# Design review: a minibinder on the strand edge and C-terminal helix of a bacterial GIY-YIG nuclease family protein

The binder covers a surface with two characters: an exposed β-strand edge, and beside it a greasy patch framed by helices and ringed with positive charge. The target is a GIY-YIG nuclease family protein from Bacteria, and the binder is a 91-residue minibinder. All structures and outcomes here were computed, not measured: the effect of each sequence change was read from how a structure prediction model scored the interface.

Target sequence: MVPCSPSVRPVRLDCVHRCCDRVFQVSDKYYVYILRAIGDPDRTYMGLTTDVDRRIAEHNSGSQMHTKRYVPWELLTYVVFSEKRKATDFEKYLKSSSGRAFMKKRLL

Starting binder sequence: VNYSIENYRELEIFHRERGIDVRARAIRYRDDDGDSEYGFSFEFNASREKASEVYNFISDLAPFLFDDDDDDFYFLFLKNFKKSFLKHFFQ

Modelled complex:
Amino acid sequence: MVPCSPSVRPVRLDCVHRCCDRVFQVSDKYYVYILRAIGDPDRTYMGLTTDVDRRIAEHNSGSQMHTKRYVPWELLTYVVFSEKRKATDFEKYLKSSSGRAFMKKRLL
Amino acid sequence: VNYSIENYRELEIFHRERGIDVRARAIRYRDDDGDSEYGFSFEFNASREKASEVYNFISDLAPFLFDDDDDDFYFLFLKNFKKSFLKHFFQ
């Protein structure tokens, strides 16, 4: 049996497969996240990022106009998608009136 | 034989206060002829007491994973999810 081609060379993109070992596919991660202000539990913030730990640290640094007043923040929840369009569509949904009802029911 | 492998769909749900950390993955294997096969992987990091809440989370969120023209895959995902869910929480 010949090694898998074009999957002989393991790469992240396009899910290349090799017969001798599985090609590891690194999935992109798009986090729709919600923060809760530690000092004001009714205060929440929603965002989208590819690196939730870094983004939380940025919010807590006091450098972000929309969130600096209520520092510190803690992560409450996130939902992760492997496709950016799905994540952006979900974020847009959560900002709608039906999405706010879903958010209160499942995410808050 | 040539295959391409991709993370076709992935959903993760984490909720700190509700104690839920769940991951669902669909992996697509596609050959040179364009035929596709799917593998599914589910991780449930939640206590049995949270089982109904986990089920409701995934059931409510699954539609956001799939486009309207993905109906066959959507039902395959749900079928495999329900099987894994029952096995994990009730076996």

On the target, the strand from Glu74 to Phe81 offers its backbone for pairing and its side chains for packing. Val79, Phe81, Phe90, Tyr93 and Phe102 form the greasy patch. Lys86, Lys105 and Arg106 bring positive charge, while Glu74 and Glu83 are acidic spots. In the starting model, the binder's first strand (residues 5 to 15) ran along the target strand, a loop (16 to 18) turned past its end, and the first helix (56 to 65) lay over the greasy patch.

## First strand, turn and helix face

The predicted interaction between the target and the I5F, R16Q, L61I mutant suffered, so the starting design stayed the incumbent. In the first strand, Ile5 had rested on the target's His17; Phe5 found no steady partner. In the loop, Arg16 had formed a salt bridge with Glu74 and a side-chain hydrogen bond to the backbone of Leu75. Gln16 kept only the backbone pairing with Leu76. On the helix, Ile61 touched the same Val79, Phe90 and Phe102 as Leu61 had. Asn7 also lost its contacts with Ser27. With the helix contacts intact, the cost more likely arose in the strand or loop, though the three mutations were not separated.

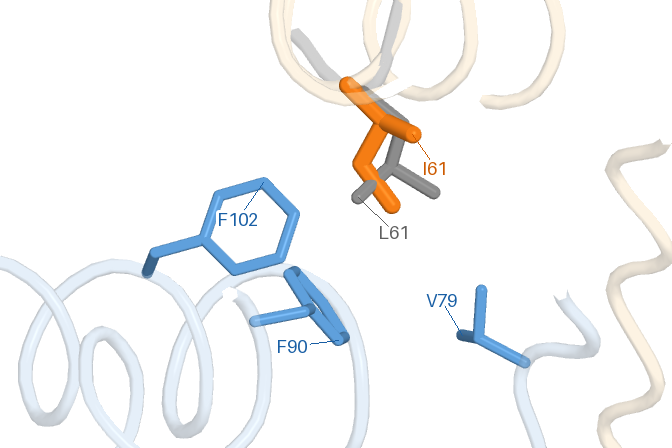
L61I, with the old side chain in gray, the new one in orange and the target's Val79, Phe90 and Phe102 in blue; the old binder is laid onto the new pose. Only one of the repeated predictions is pictured each time, with dashes for its possible hydrogen bonds; the discussion ignores those that don't recur across predictions.

Grafting R18E, D60Y and F64W onto the incumbent was predicted to loosen its grip on the target severely, and the incumbent stayed. Arg18, in the loop, had hydrogen-bonded through its side chain to the backbones of Lys105 and Leu108 and lain against Arg106. On the helix, Asp60 had paired its charge with Arg106 and touched Phe102, while Phe64 had sat among Phe81, Phe90 and Tyr93. The model gave no trustworthy placement for the mutant, so its new contacts cannot be described. Losing the negative charge of Asp60 opposite Arg106 may have contributed, but no single mutation can be blamed.

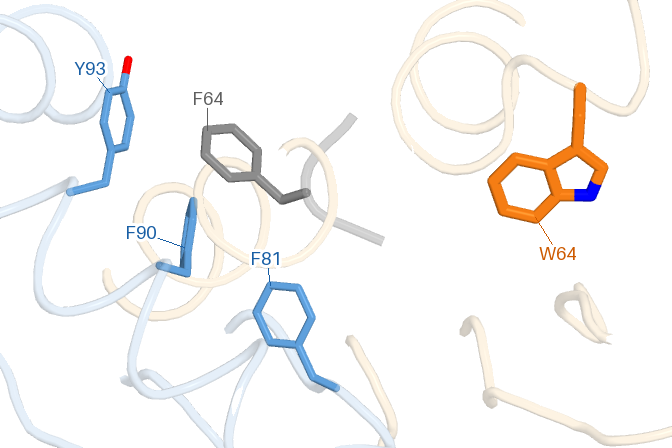
F64W beside the target's Phe81, Phe90 and Tyr93, with the variant laid onto the earlier design's pose.

For the I5L, L11M, E12Q mutant, predicted affinity for the target stayed about level with the incumbent, which was kept. All three positions lie in the first strand. Leu5 left His17 and only brushed Cys4 and Val23. Met11 kept a light touch on Phe81, where Leu11 had made a firmer contact, and grazed Val80. Glu12 had formed a salt bridge with Lys29; Gln12 lost it but still paired backbone to backbone with Val80, and it added a contact with Tyr78. Glu10 gained backbone pairing with Ser82. The retained strand pairing may have offset the lost charge pair.

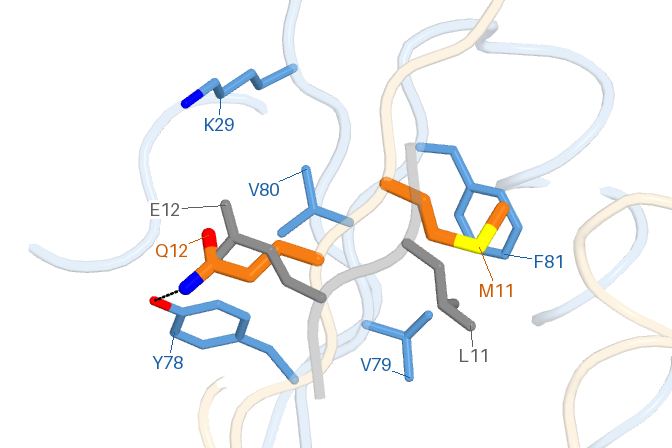
E12Q and L11M beside the target's Lys29, Tyr78, Val79, Val80 and Phe81.

## The Glu83–Lys86 corner and the middle of the strand

According to the prediction, the R9Q, R16E, Y29D mutant bound the target about as well as the incumbent, which remained in place. Arg9, in the first strand, had formed a salt bridge with Glu83 while sitting uncomfortably near the like-charged Lys86. Gln9 hydrogen-bonded to both. In the loop, Glu16 kept only a faint touch on Leu76, losing the salt bridge with Glu74 and the backbone pairing. Position 29, in the second strand, had no steady target contact as Tyr or Asp. Tyr8 gained contacts with Ser27 and Ser82, and its backbone bonded to Ser82, while Asn7 let go of Ser27 and Glu17 of Leu76. A neutral, polar glutamine plausibly suits a site between opposite charges, which may have helped balance the losses at 16.

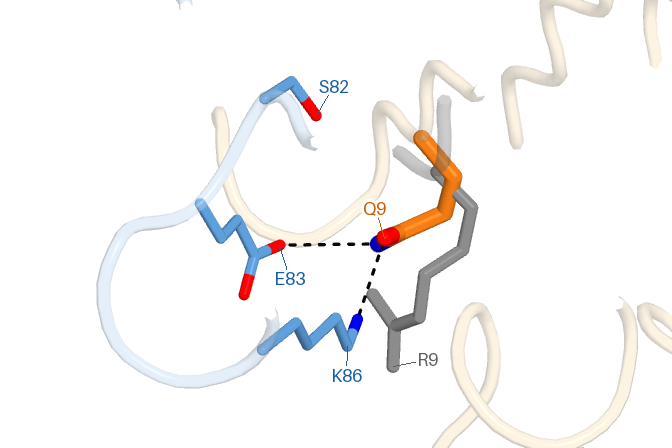
R9Q beside the target's Ser82, Glu83 and Lys86.

The predicted interaction between the target and the L61Q, D67E mutant suffered badly, and the incumbent was retained. Leu61, on the helix, had packed against Val79, Phe90 and Phe102. Asp67, in the loop after the helix, had formed salt bridges with Arg85 and Lys86. The mutant had no reliable modelled placement, so what Gln61 and Glu67 touched is unknown. D67E preserved the negative charge, whereas L61Q put a polar group where the target is greasy. That makes Gln61 the likelier problem, though the pair was not tested apart.

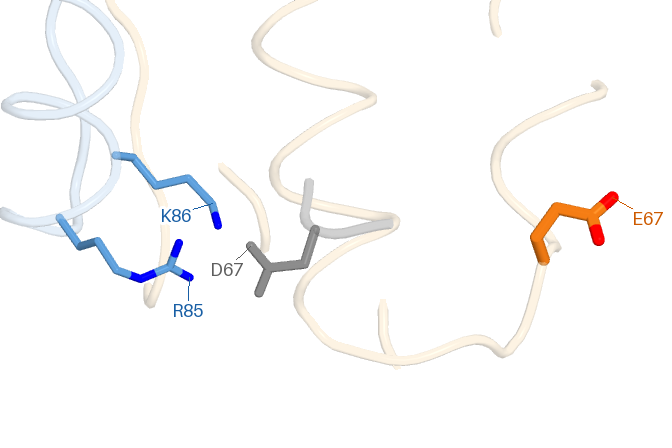
D67E beside the target's Arg85 and Lys86, with the variant laid onto the earlier design's pose.

Grafting I13R and F14V onto the incumbent was predicted to loosen its grip on the target by a wide margin, leaving the incumbent unchanged. These neighbors sit in the middle of the first strand. Ile13 had only grazed Tyr78. Phe14 had done more: its side chain lay on Leu75 and Tyr78, and its backbone bonded to Thr77 and paired with Tyr78. No dependable pose emerged for the mutant. Valine offers less surface than phenylalanine, and arginine brings a charge to a site that had held a greasy side chain; either could have hurt.

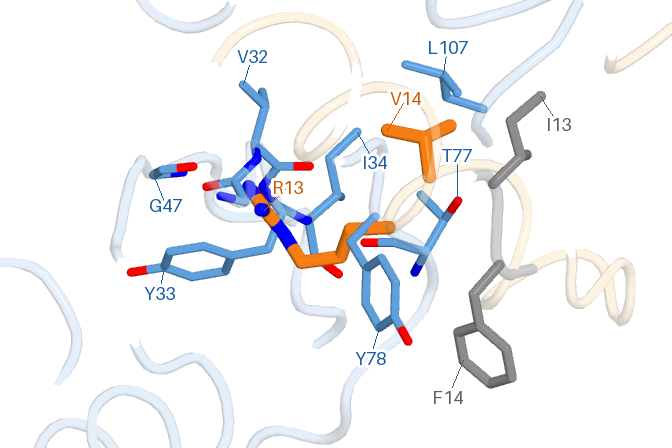
F14V and I13R beside the target's Tyr31, Val32, Tyr33, Ile34, Gly47, Thr77, Tyr78 and Leu107, with the variant laid onto the earlier design's pose.

## The third strand and the loop facing Arg36

For the G39S, S41A, F42S mutant, predicted affinity for the target rose far above that of the incumbent, and it became the new incumbent. All three residues lie in the binder's third strand, and none had a steady target contact before or after. The binding pose shifted, however. Tyr8 gained contact with Ser27 and a backbone hydrogen bond to Ser82, and Glu10 gained backbone pairing with Ser82. In exchange, Asn7 lost Ser27 and Glu12 lost its salt bridge with Lys29. These changes do not explain so large a gain. The effect may have been indirect, through the binder's own fold, and the three mutations cannot be ranked.

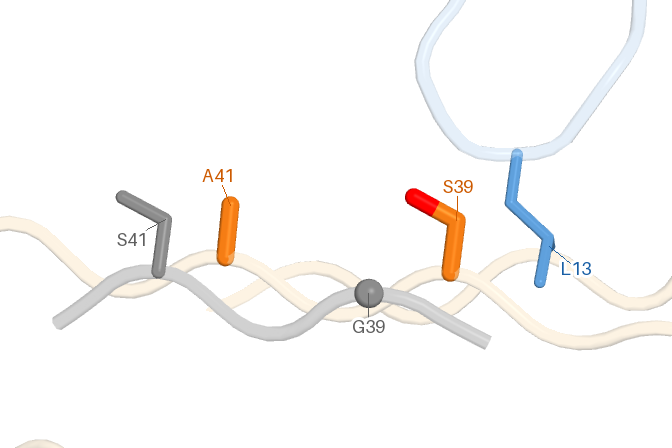
S41A and G39S, with the target's Leu13.

According to the prediction, the E17D, S39L mutant bound the target worse than the incumbent, so neither mutation was carried forward. Glu17, in the loop, had formed a salt bridge with Arg36 and rested on Leu76, despite the nearby negative charge of Glu74. Asp17 kept the salt bridge but lost Leu76. Leu39, in the third strand, only brushed Cys20. Some contacts improved: Glu12 regained its salt bridge with Lys29, Arg16 settled on Leu76, and Tyr8 touched Phe24. The shorter acid's lost packing is one plausible cost, but Leu39 could also be responsible.

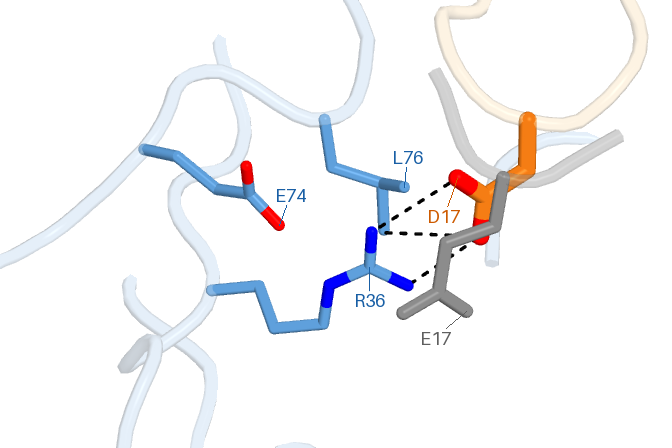
E17D beside the target's Arg36, Glu74 and Leu76.

The predicted interaction between the target and the F14S, Y29N, N56Y mutant suffered greatly, and the incumbent stood. In the first strand, Ser14 kept the backbone pairing and a contact with Tyr78 but lost Leu75. Asn29 still had no steady contact, and Tyr56, on the helix, lay on Arg106 just as Asn56 had. Elsewhere, Tyr8 lost Ser27 and its bond to Ser82, and Arg9 lost its salt bridge with Glu83. New contacts from Ile5 to Glu83 and Leu65 to Phe81 did not make up for this. The clearest local change was the replacement of a large aromatic by a small polar side chain at 14, a likely but unisolated cause.

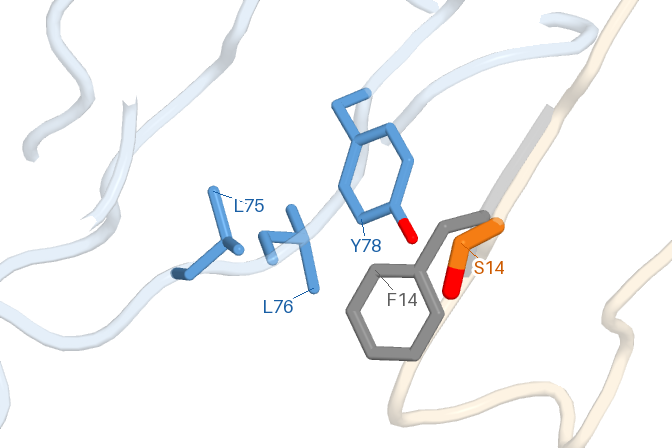
F14S beside the target's Leu75, Leu76 and Tyr78.

Grafting Y29F, F66R and D67E onto the incumbent was predicted to leave its grip on the target about the same, so the incumbent was kept. Phe29 made no steady contact. In the loop after the helix, Phe66 had grazed Lys86; Arg66 formed a hydrogen bond to it through its backbone. Glu67 kept the salt bridges of Asp67 with Arg85 and Lys86 and rested on Lys86, though it came near the like-charged Glu83. Glu12 regained its salt bridge with Lys29, while Tyr8 lost its backbone bond to Ser82. Conserving the acid at 67 probably helped keep this corner intact.

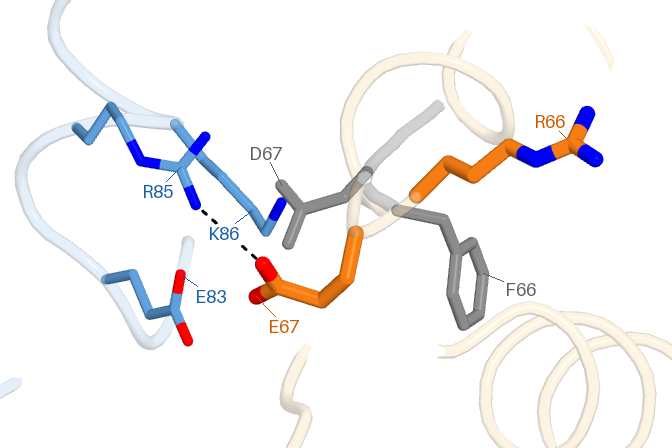
D67E and F66R beside the target's Glu83, Arg85 and Lys86.

## Phe81, Tyr78 and the strand backbone

For the L11D, F14M, S39G mutant, predicted affinity for the target fell far below the incumbent's, and the incumbent remained. Leu11, in the first strand, had packed on Phe81. Asp11 abandoned it for hydrogen bonds to Ser82. Met14 held Leu75 and Tyr78, added Thr77 and kept its backbone pairing, while Gly39 contacted nothing. The binder's first residues formed new backbone pairs with Val23, but Tyr8 and Glu10 lost their links to Ser82. Trading a greasy side chain for a charged one beside Phe81 is the most plausible cost, though S39G, which undid part of the incumbent's third strand, cannot be excluded.

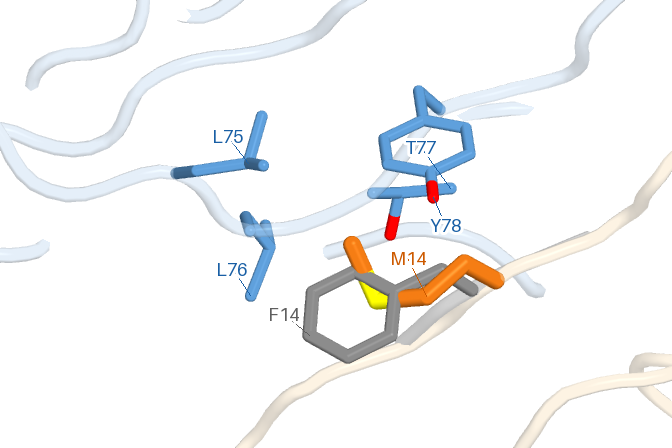
F14M beside the target's Leu75, Leu76, Thr77 and Tyr78.

According to the prediction, the E12P, F14Y, R18W mutant bound the target far worse than the incumbent, which was retained. In the first strand, Pro12 still touched Tyr78 and Val80 but lost the backbone pairing with Val80 and the hydrogen bond to Tyr78. Tyr14 kept only a backbone bond to Thr77, losing Leu75 and Tyr78. In the loop, Trp18 merely brushed Lys105, Arg106 and Leu108, where Arg18 had made side-chain hydrogen bonds. Glu10 also lost its bonds to Ser82, and Leu11 its contact with Phe81. Proline is a poor fit for a pairing strand, which may account for part of this broad loss.

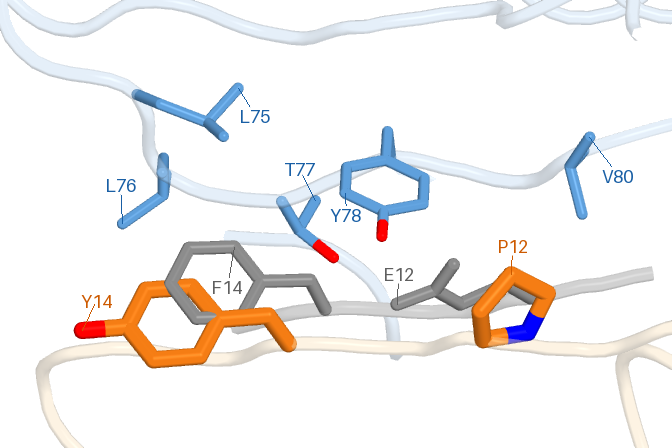
F14Y and E12P beside the target's Leu75, Leu76, Thr77, Tyr78 and Val80.

The predicted interaction between the target and the I13P, R23K, F57E mutant suffered heavily, leaving the incumbent in place. Ile13, in the first strand, had packed on Val79. Arg23, in the second, had merely sat near the like-charged Lys29, and Phe57, on the helix, had lain on Arg106. No credible placement was modelled for the mutant. R23K kept the positive charge, so it seems the least likely culprit; a proline within the pairing strand is a stronger suspect, with F57E unresolved.

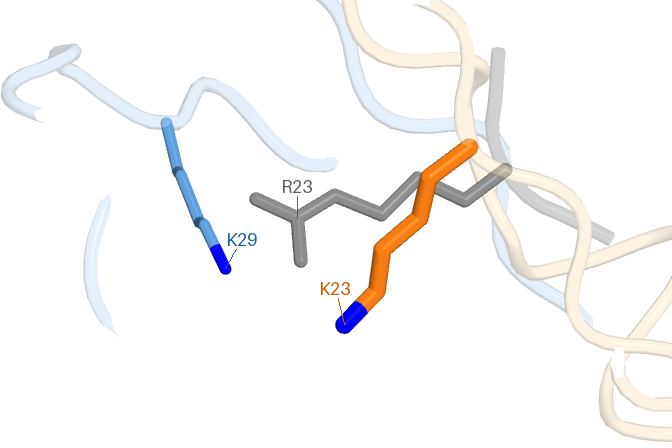
R23K beside the target's Lys29, with the variant laid onto the earlier design's pose.

## Helix edge, loop and Tyr8

Grafting F14M, E37Y and L65Y onto the incumbent was predicted to loosen its grip on the target, and the incumbent stayed. Met14 again covered Leu75, Thr77 and Tyr78 and kept its backbone pairing. Tyr37, in the third strand, made no steady contact. On the helix, Leu65 had only grazed Phe81 and Lys86, whereas Tyr65 packed on Val79, Val80 and Phe81 and bonded through its side chain to the backbone of Val80. Yet Glu10 lost its backbone bonds to Ser82, and Tyr8 lost its own. Weaker strand pairing may have outweighed the added aromatic contact.

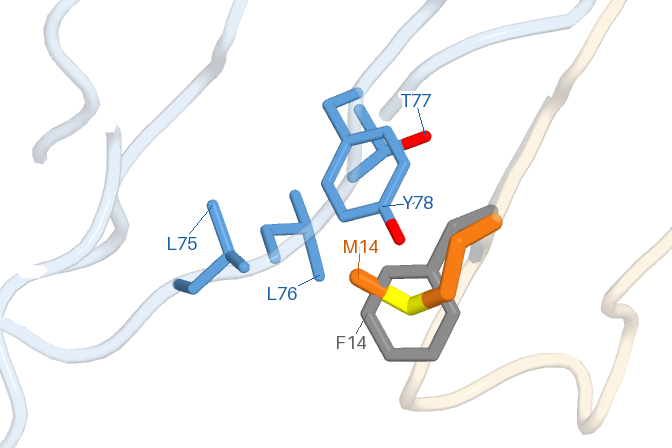
F14M beside the target's Leu75, Leu76, Thr77 and Tyr78.

For the E17Y, F57E mutant, predicted affinity for the target dropped far below the incumbent's, and neither mutation was adopted. Tyr17, in the loop, still lay on Arg36 and Leu76 but could no longer form the salt bridge. On the helix, Glu57 only skimmed Phe102, Arg106 and Leu107, where Phe57 had held Arg106 firmly. Tyr74 gained a hydrogen bond to Glu83, while His15 lost Leu76 and Tyr8 its backbone bond to Ser82. Losing the negative charge facing Arg36 is a plausible cause, alongside the weaker helix contact.

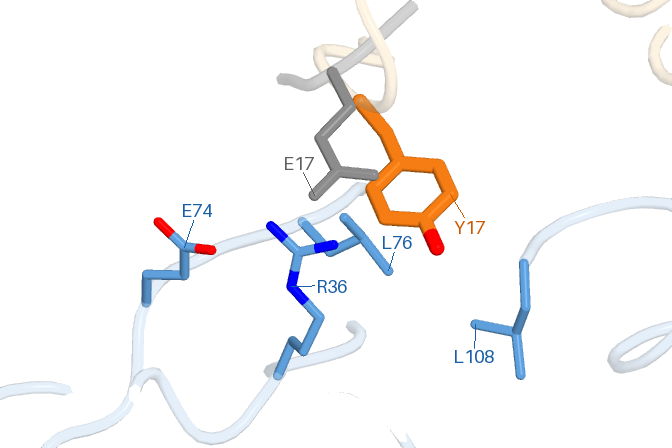
E17Y beside the target's Arg36, Glu74, Leu76 and Leu108.

According to the prediction, the Y8E, R16F, E37R mutant bound the target far worse than the incumbent, which held its place. Glu8, in the first strand, kept the backbone bond to Ser82 but lost the side-chain contacts with Ser27 and Ser82. Phe16 kept its backbone pairing with Leu76 but gave up the salt bridge with Glu74 and the bond to the backbone of Leu75. Arg37 barely reached Ser7. Glu10 lost its pairing with Ser82, and Leu11 lost Phe81. The loss of the aromatic at 8 may have mattered, but it was not isolated from the change at 16.

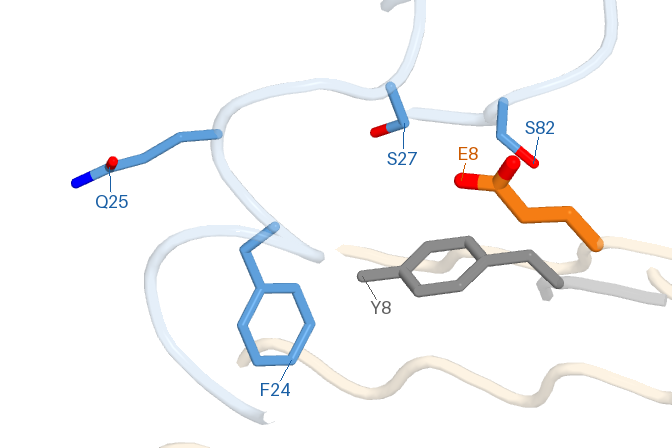
Y8E beside the target's Phe24, Gln25, Ser27 and Ser82.

The predicted interaction between the target and the Y8G, L11Y, R16L mutant suffered severely, and the incumbent was kept. Gly8 lost Ser27 and the backbone bond, retaining only a slight touch on Ser82. Tyr11 still packed on Phe81. Leu16 lay on Glu74 and Leu76 with its backbone pairing intact, but without the salt bridge. New salt bridges, Glu12 to Lys29 and Asp60 to Lys105, did not rescue the mutant. Glycine has no side chain to replace tyrosine's contacts, so position 8 is again a reasonable suspect.

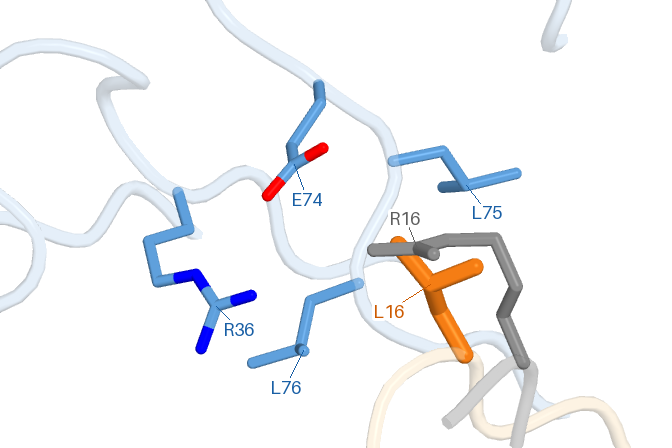
R16L beside the target's Arg36, Glu74, Leu75 and Leu76.

## Arg106 and the C-terminal end

Grafting N7K and F57L onto the incumbent was predicted to improve its grip on the target, and the mutant became the new incumbent. Position 7, in the first strand, had no steady target contact as Asn or Lys. On the helix, Leu57 packed on Arg106 as Phe57 had. Arg18 exchanged a side-chain bond to the backbone of Lys105 for one to that of Arg106, and Tyr8 lost its backbone bond to Ser82. These small changes do not explain the gain, nor do they show which mutation produced it.

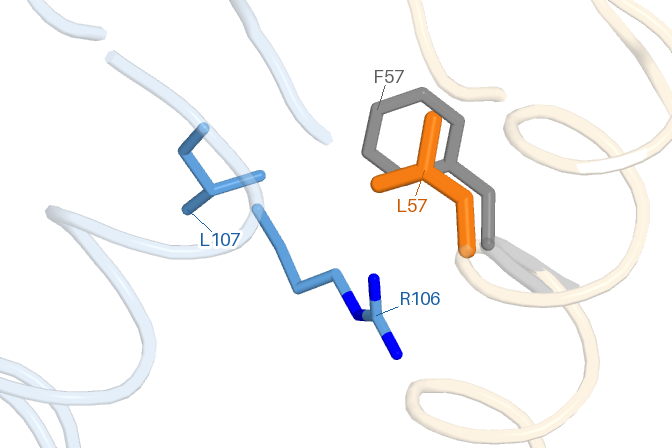
F57L beside the target's Arg106 and Leu107.

For the R18L, L65R mutant, predicted affinity for the target fell far below the incumbent's, and the incumbent remained. Leu18, in the loop, had no steady contact, whereas Arg18 had bonded through its side chain to the backbones of Arg106 and Leu108. On the helix, Arg65 packed on Phe81 and hydrogen-bonded to Ser82, but it sat near the like-charged Lys86. Glu10 also lost its bond to Ser27 and its pairing with Ser82. Leucine cannot replace arginine's side-chain hydrogen bonds, a likely part of the cost, with charge repulsion at 65 another candidate.

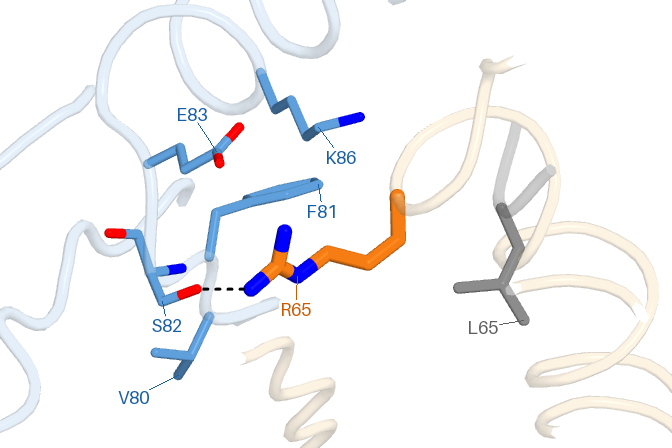
L65R beside the target's Val80, Phe81, Ser82, Glu83 and Lys86.

The best design overall was therefore the starting binder with G39S, S41A, F42S, N7K and F57L, predicted to bind far better than the start.

Final binder sequence: VNYSIEKYRELEIFHRERGIDVRARAIRYRDDDGDSEYSFASEFNASREKASEVYNLISDLAPFLFDDDDDDFYFLFLKNFKKSFLKHFFQ

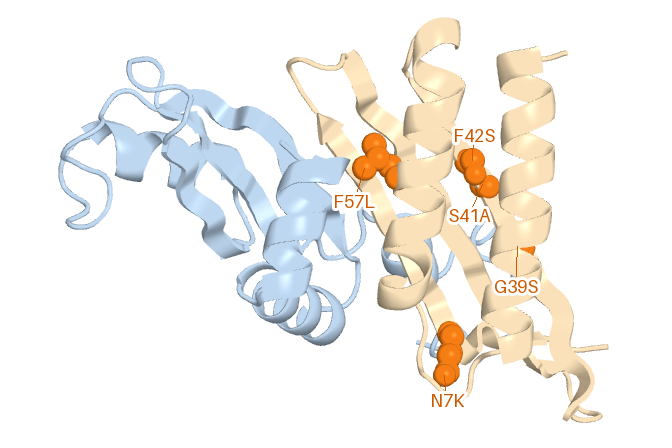
The whole final complex, with the target in pale blue, the binder in pale orange and the side chains that differ from the start as orange spheres.

## What this target wants from a binder

The predictions favor a binder strand that pairs closely with the target's Tyr78 to Ser82 edge. Position 14 favors Phe, with Leu75 and Tyr78 as its partners: every group containing a replacement there fell, even when methionine kept the contacts. Position 11 wants a greasy side chain against Phe81. Methionine was tolerated there, while aspartate appeared only in a group that failed badly. At 12, pairing with Val80 seems to matter more than the salt bridge with Lys29; glutamine was tolerated, and proline is best avoided. Tyrosine is the safer choice at 8, and either arginine or glutamine can serve at 9.

In the loop, glutamate at 17 suits Arg36 and Leu76, and arginine at 18 suits the backbone near the C-terminus. Arginine is a cautious default at 16, since a group containing glutamate there held level.

On the helix, positions 61 and 64 favor greasy side chains over the patch, with Leu and Phe the tested safe choices. Leu57 was favored in combination with Lys7, whereas both groups with Glu57 failed badly. Asp60 fits the positive charge of Arg106, and position 67 favors an acid facing Lys86. Extra contacts at 65 did not guarantee a gain.

Finally, the third strand deserves attention although it lies off the interface. Ser39, Ala41 and Ser42 together brought a large predicted gain that their contacts do not explain. They are best kept as a set until each is tested alone.